Substitutions in a minibinder against GrdX

The starting design is a 75-residue minibinder that lays two helices against the GrdX protein from Bacillota. The target sequence may be just one domain of that protein.

Target: MIITNNEKVYDKYKDKTNIIFVQGGFKDVLVKTRDKIHEGHELLTHPLSSSVKPNETPFKSVMISDDKRSLNLDSLYIIENSIMTYDNFSKHKFGMMTDQITEDFKLIDLTVLESALNI

Starting design: SKREKLIQELEIIEKQIIETLNLIIKMRKKIYKKKKEGNEDEAKAYEKILKIAERQLIRQKVTFREIMEELEEIQ

Computed backbone of the complex, before any changes:
């Protein structure tokens, strides 16, 4: 399943996979992902792509397993470190956000997700 | 077969590379236009998208090389 605050990801994949659409920002996606890891889901993509710094974009998409199992400690470690890293960057203000700039940020997030999944 | 799957993955990564290159070109044009208009704040926003896309292209090129190397190993 995909956890995302990005409408382009939601619209493209809503009929292809389970999606949780998060009303909020980048960190809200990370926190929802952590909640799902505690429920027994595991990470299938890294919450912080090496291509993206947390303060560069308001959009985030993460893929997790559909299946629930026992708590995956590797996933928990990764998501907690990702949230900590986000908090270290969180004081940065995004620049000008026109409708077209917002759409282009949504587009690059979709591209990053698809590359991580090789789709 | 494993070979067929690797060829399919190679086709996917090639499409992704082309898409990322097209995005990079588009962002460079937008940055140039916004700077000529004196719109530095919008230019800076597009520069952030460009940086993400440039890093993404580097990652995609590494993935491409890894798939090619794996394909060569099974021949």
């Amino acid at each position: 399943m995909i956890i995302t605050n990005n409408e382009k990801v939601y619209d493209k994949y809503k009929d292809k996979t389970n999606i949780i659409f998060v009303q909020g920002g980048f960190k809200d996606v990370l926190v929802k992902t952590r909640d799902k890891i505690h429920e027994g889901h595991e990470l299938l993509t890294h919450p912080l792509s090496s291509s993206v710094k947390p303060n560069e974009t308001p959009f985030k998409s993460v893929m997790i397993s559909d299946d629930k199992r026992s708590l995956n400690l590797d996933s928990l470690y990764i998501i907690e470190n990702s949230i900590m890293t986000y908090d270290n960057f969180s004081k940065h203000k995004f620049g000008m956000m026109t409708d077209q700039i917002t759409e282009d940020f949504k587009l690059i997030d979709l591209t990053v997700l698809e590359s991580a999944l090789n789709i | 077969s494993k070979r067929e799957k690797l060829i399919q993955e190679l086709e996917i990564i090639e499409k992704q590379i082309i898409e990322t290159l097209n995005l990079i070109i588009k962002m460079r044009k937008k940055i140039y236009k916004k700077k000529k208009e004196g719109n530095e704040d919008e230019a800076k926003a597009y520069e952030k998208i460009l940086k993400i896309a440039e890093r993404q292209l580097i990652r995609q090129k590494v993935t491409f090389r890894e798939i090619m190397e794996e394909l060569e190993e099974i021949q």

The binder's first helix runs along the target from D104 to I119, with binder K30 forming a salt bridge at one end and binder I12 resting on the other. The second helix covers target I101, F105, I108 and V112 and reaches the target loop containing S51 and E56. All structures and outcomes here are computed rather than measured, so real binding may differ.

Each candidate is built on the current lead, initially the starting design, and all substitutions are in the binder.

What happens with T to S at position 20 and L to I at position 23? The candidate scores above the starting design and becomes the current lead. On the first helix, T20 only grazes target T111, and serine keeps no steady contact. Isoleucine retains leucine's contact with target I108 and adds L107. Elsewhere, binder E19 reaches target T111 and binder K48 reaches target F94. Broader hydrophobic packing may explain the gain, but neither substitution can be credited alone.

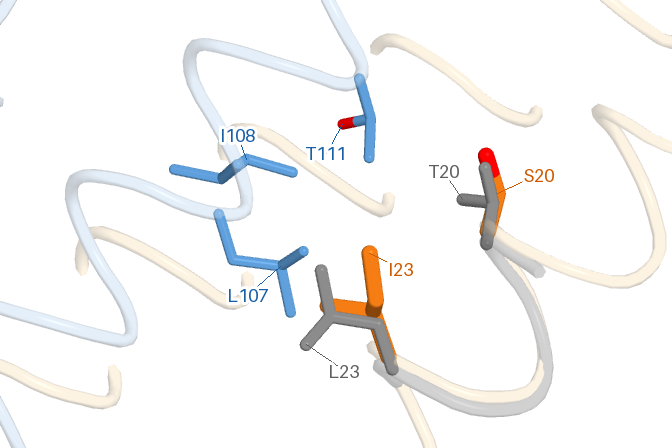
T to S at position 20 and L to I at position 23, with old side chains gray, new ones orange, and target L107, I108 and T111 blue. In every panel, a dashed line is a polar contact in that particular model; the text counts only contacts that most of the models share.

How does I to M at position 52 fare? It scores below the current lead, so isoleucine stays. This second-helix residue still touches target I108 but trades target V52 for T57, while binder I23 loses target I108. The longer, more flexible methionine may disturb the packing around it.

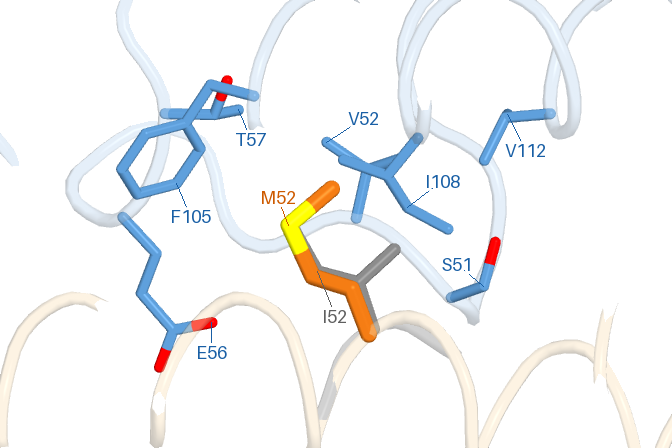
I to M at position 52, near target V52, T57 and I108.

What comes of pairing Q to L at position 16 with I to P at position 49? The pair scores far below the current lead and is dropped. The binder can no longer be placed with confidence. Leucine cannot make glutamine's hydrogen bonds to the backbone of target E114 and I119. Proline tends to break helices, and here it replaces a side chain seated on target D104, F105 and I108. Either change could be responsible.

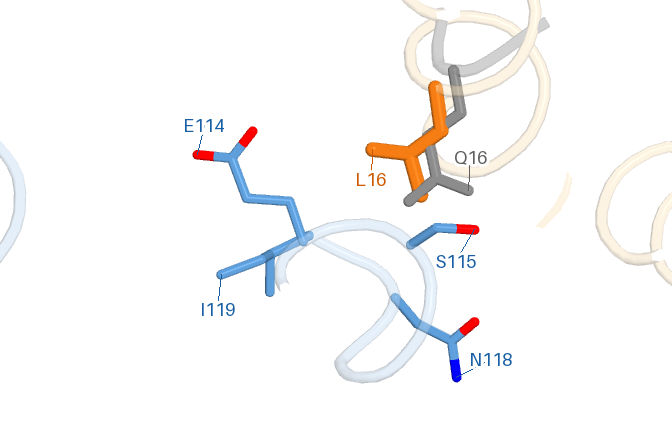
Q to L at position 16, laid onto the earlier pose beside target E114, S115 and I119.

Does K to R at position 30 make a difference? Yes, it scores above the current lead and is carried forward. Arginine preserves lysine's salt bridge to target D104 and also lies against target Q100. Its broad, positively charged tip probably serves both residues at once. The gain comes even though binder Y46 loses target D104 and binder K48 loses target F94.

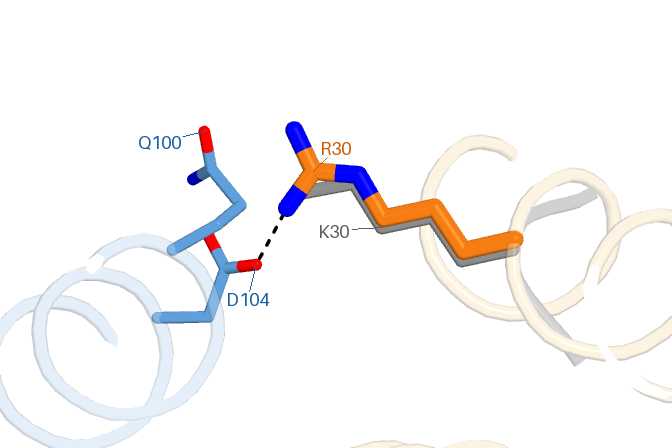
K to R at position 30, beside target Q100 and D104.

Where does a candidate with A to E at position 45 and K to M at position 48 land? It scores below the current lead, and neither substitution is kept. On the second helix, glutamate retains alanine's contact with target I101 and adds a hydrogen bond to the backbone of target G95. Methionine touches target E56 and F105, as lysine does. Placing an acid against a hydrophobic residue may be costly, as may removing a positive charge near target E56.

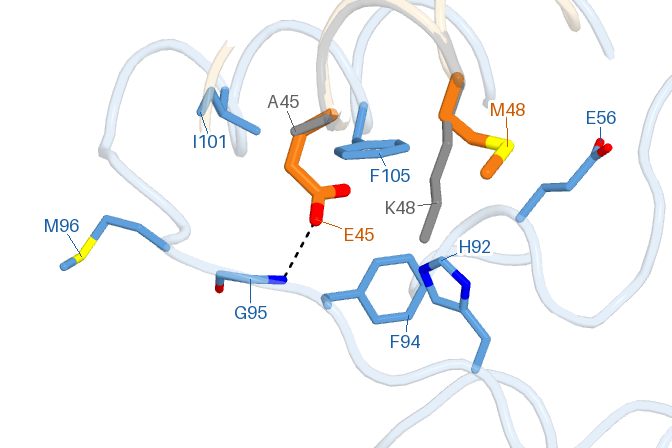
A to E at position 45 and K to M at position 48, near target E56, G95, I101 and F105.

What is the effect of R to E at position 30? The candidate scores far below the current lead, and arginine remains. No reliable pose emerges, so the new contacts are unknown. The likely cause is charge reversal, since a residue that paired with the acidic target D104 would now repel it.

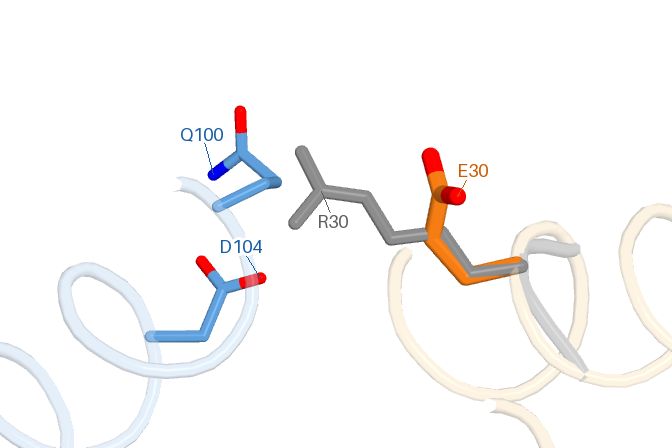
R to E at position 30, laid onto the earlier pose beside target Q100 and D104.

How about D to S at position 41? This scores below the current lead and is set aside. Near the start of the second helix, aspartate rests against target M96, whereas serine hydrogen-bonds to that residue's backbone. The contacts do not clearly explain the drop, but they show that a new hydrogen bond need not improve a design.

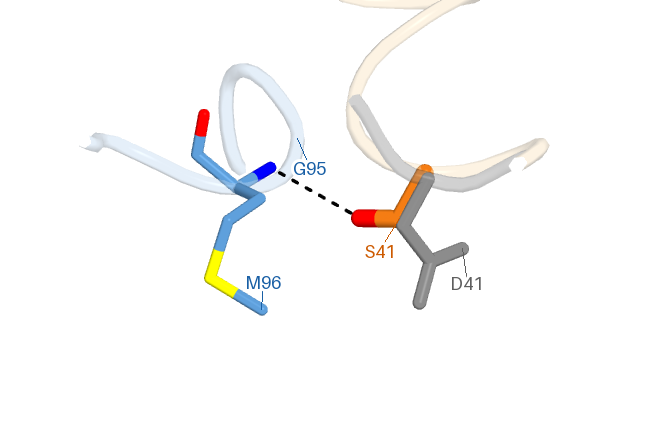
D to S at position 41, beside target G95 and M96.

What follows from I to K at position 12 together with Y to N at position 46? The combination scores far below the current lead and is discarded. Its placement on the target is uncertain. In the current lead, binder I12 meets target N118 and I119, while binder Y46 meets target I101. Introducing polar side chains could loosen both ends of the interface, though this candidate cannot separate the effects.

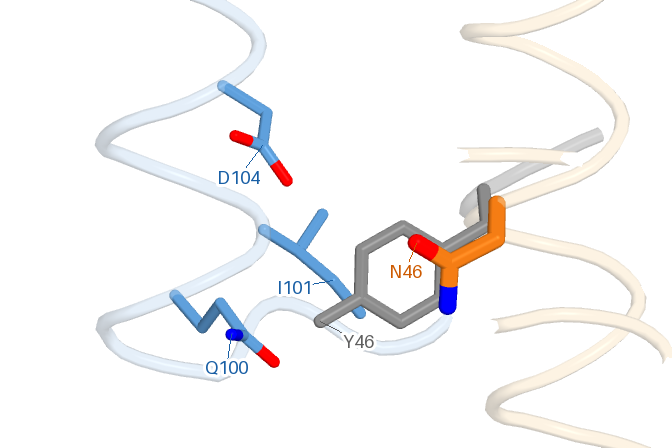
Y to N at position 46, near target Q100, I101 and D104.

How does A to F at position 53 compare? It scores below the current lead, which keeps its alanine. That small second-helix residue only brushes target I108, while phenylalanine presses against both L107 and I108. However, binder E19, M27 and E42 lose their respective contacts with target T111, D104 and I101. The ring may act as a wedge, gaining local packing at the expense of the wider fit.

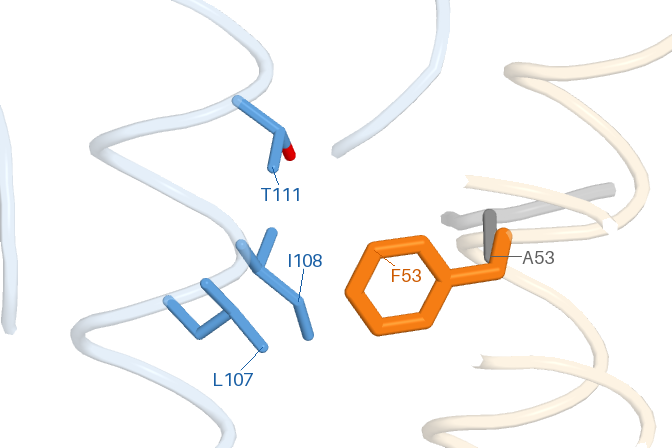
A to F at position 53, facing target L107, I108 and T111.

What if M to R at position 27 accompanies R to T at position 30? The result scores far below the current lead and goes no further. Position 27, where methionine simply touches target D104, takes over the salt bridge, and threonine has no stable contact. The binder shifts, and its E19 and E42 lose contacts with the target. This suggests that it matters where along the first helix the bridge comes from, although the two substitutions are not separated.

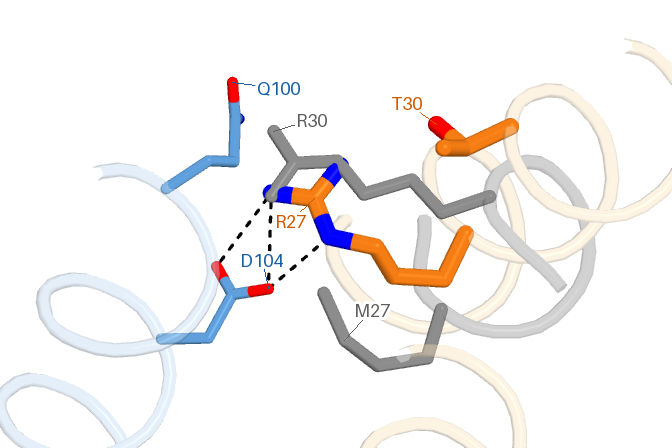
M to R at position 27 and R to T at position 30, beside target Q100 and D104.

How do R to Y at position 30 and Q to E at position 56 perform together? They score far below the current lead, so both are dropped. No dependable pose is found. Tyrosine cannot replace the salt bridge to target D104, and glutamate would put a charge where neutral glutamine meets target S51 and the hydrophobic V112. Both are plausible costs.

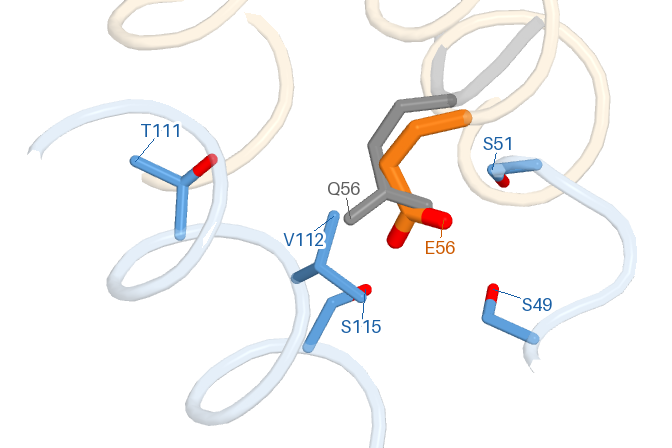
Q to E at position 56, laid onto the earlier pose near target S51, T111 and V112.

What does Y to N at position 46 do by itself? It scores far below the current lead, and tyrosine stays. Where the aromatic ring leans on target I101, the shorter asparagine hardly reaches I101 or D104. Binder I49 picks up target I101, but binder E19, M27 and K48 lose contacts. The ring therefore seems to support the wider fit, and its removal could be enough to explain the earlier result with position 12.

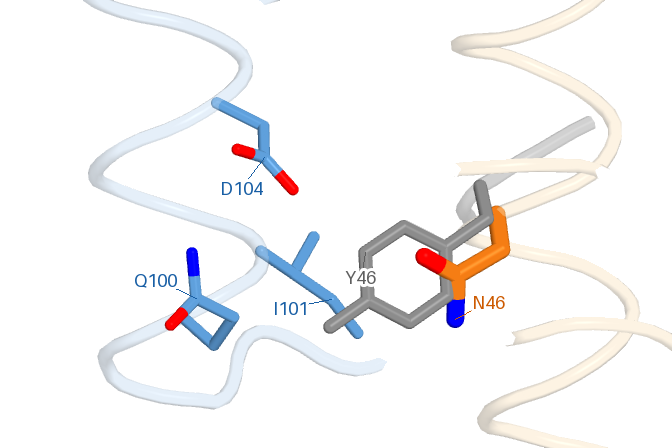
Y to N at position 46 alone, with target Q100, I101 and D104.

What results from Q to L at position 56? The candidate scores above the current lead and takes its place. Leucine gives up glutamine's hydrogen bond to target S51, yet still lies against S51 and V112 and adds target T111. Binder I23 also reaches that threonine as binder E19 leaves it. This site appears to favor nonpolar packing over a polar contact.

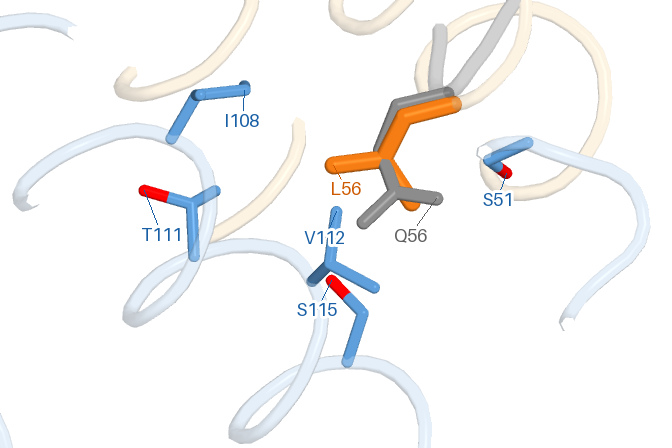
Q to L at position 56, among target S51, T111 and V112.

Does I to L at position 49 matter? It does, scoring below the current lead, so isoleucine is retained. Both isomers contact target D104, F105 and I108, while nearby binder I52 exchanges target T57 for V52. These contacts give no clear explanation, though the site may be sensitive to where the side chain branches.

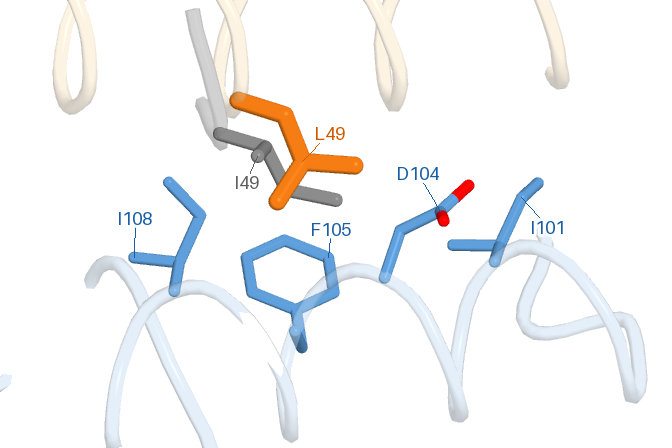
I to L at position 49, against target D104, F105 and I108.

Where does Q to H at position 16 leave the design? It scores about level with the current lead, which stays unchanged. Glutamine hydrogen-bonds to the backbone of target E114 and touches S115. Histidine touches both and bonds to the backbone of target I119 instead. One backbone hydrogen bond apparently stands in for the other.

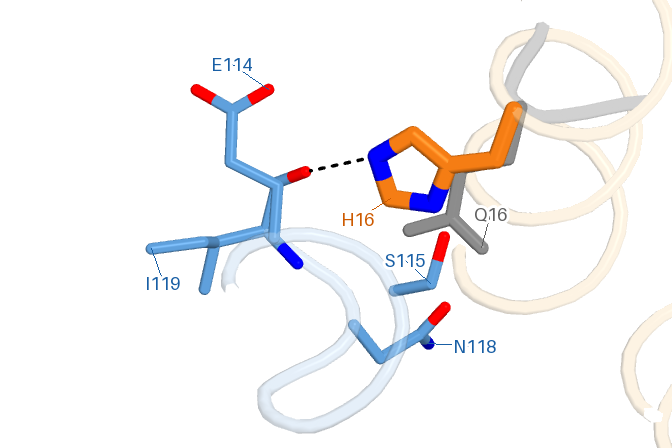
Q to H at position 16, beside target E114, S115 and I119.

How does the design respond to I to Q at position 49? It scores far below the current lead, and the substitution is rejected. The binder has no trustworthy pose. A polar amide probably suits the hydrophobic surface of target F105 and I108 poorly, which would fit the smaller penalty for leucine at this position.

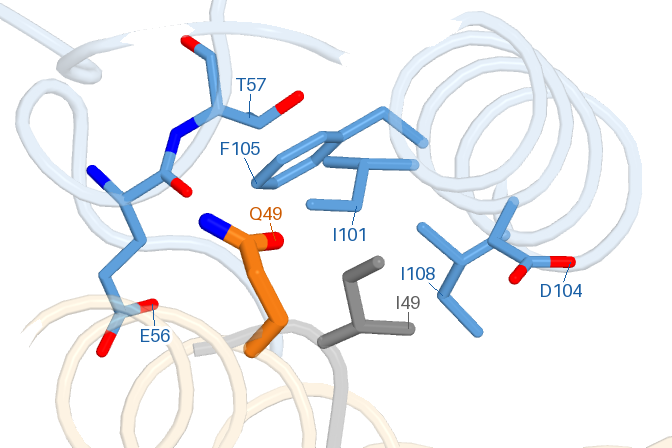
I to Q at position 49, laid onto the earlier pose near target D104, F105 and I108.

What happens with A to E at position 53? This candidate scores far below the current lead and is not kept. Glutamate makes fuller contact with target I108 than alanine does, but binder I23 loses target I108 and T111, and binder K48 loses target E56. As with phenylalanine, extra bulk seems to disrupt other contacts, and a charge against a hydrophobic surface may add to the cost.

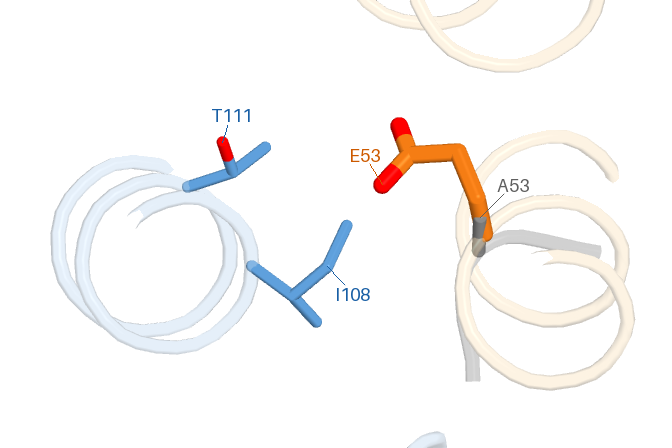
A to E at position 53, facing target I108 and T111.

How does I to M at position 52 fare now that the binder carries R30 and L56? It scores roughly even with the current lead and is not adopted. Methionine keeps target T57 and I108 but loses target E56, while binder I23 and K48 also shed contacts. The contacts do not explain why the earlier penalty disappears, but a substitution's effect can evidently depend on the surrounding sequence.

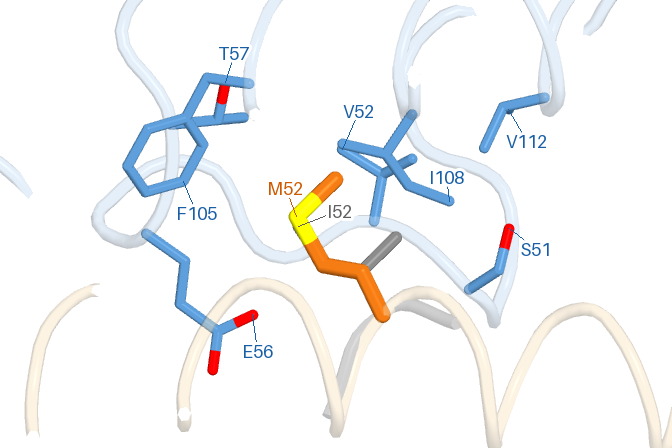
I to M at position 52, near target E56, T57 and I108.

What does E to Q at position 9 change? The candidate scores about the same as the current lead, so glutamate stays. Either side chain only skims target N118 from early in the first helix. Charge probably matters little at this edge of the interface.

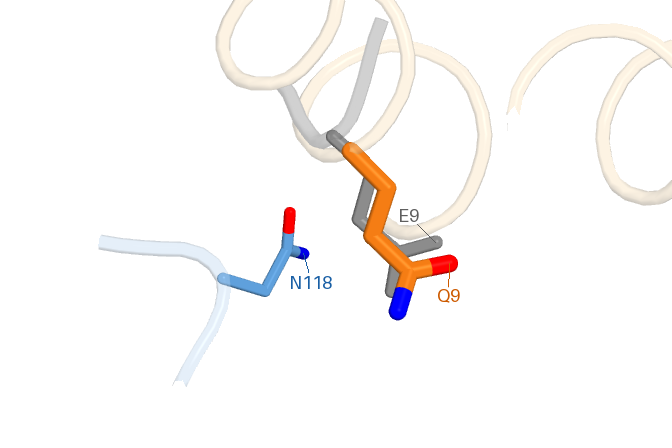
E to Q at position 9, beside target N118.

The best design overall carries T to S at position 20, L to I at position 23, K to R at position 30 and Q to L at position 56. It scores far above the starting design, and its interface is predicted with confidence.

Final design: SKREKLIQELEIIEKQIIESLNIIIKMRKRIYKKKKEGNEDEAKAYEKILKIAERLLIRQKVTFREIMEELEEIQ

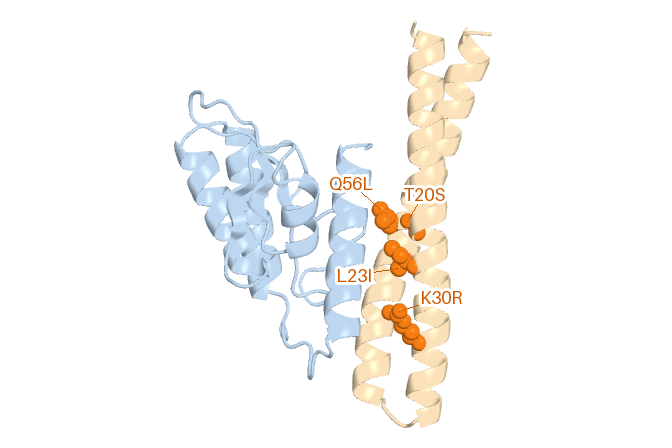
The final complex, with the target pale blue, the binder pale orange and the side chains that differ from the start as orange spheres.

The predictions favor a closely fitted hydrophobic face along the target helix from I101 to V112. On the binder, that means tyrosine at position 46 against target I101, isoleucine at 49 against target F105 and I108, and leucine at 56 against target T111 and V112. Isoleucine at 23 covers target L107 and I108, though its benefit is seen only together with serine at 20. At position 52, methionine offers no advantage over isoleucine.

Around this core, the predictions favor a positive side chain at binder position 30, preferably arginine, to pair with target D104. Position 16 can reach the target backbone with either glutamine or histidine, and position 53 does best as a small alanine. The changes to avoid are a negative charge at 30, a short polar residue at 46, a polar or differently branched residue at 49, and bulk or an acid at 53. An added contact is worth judging by what happens to the rest of the interface.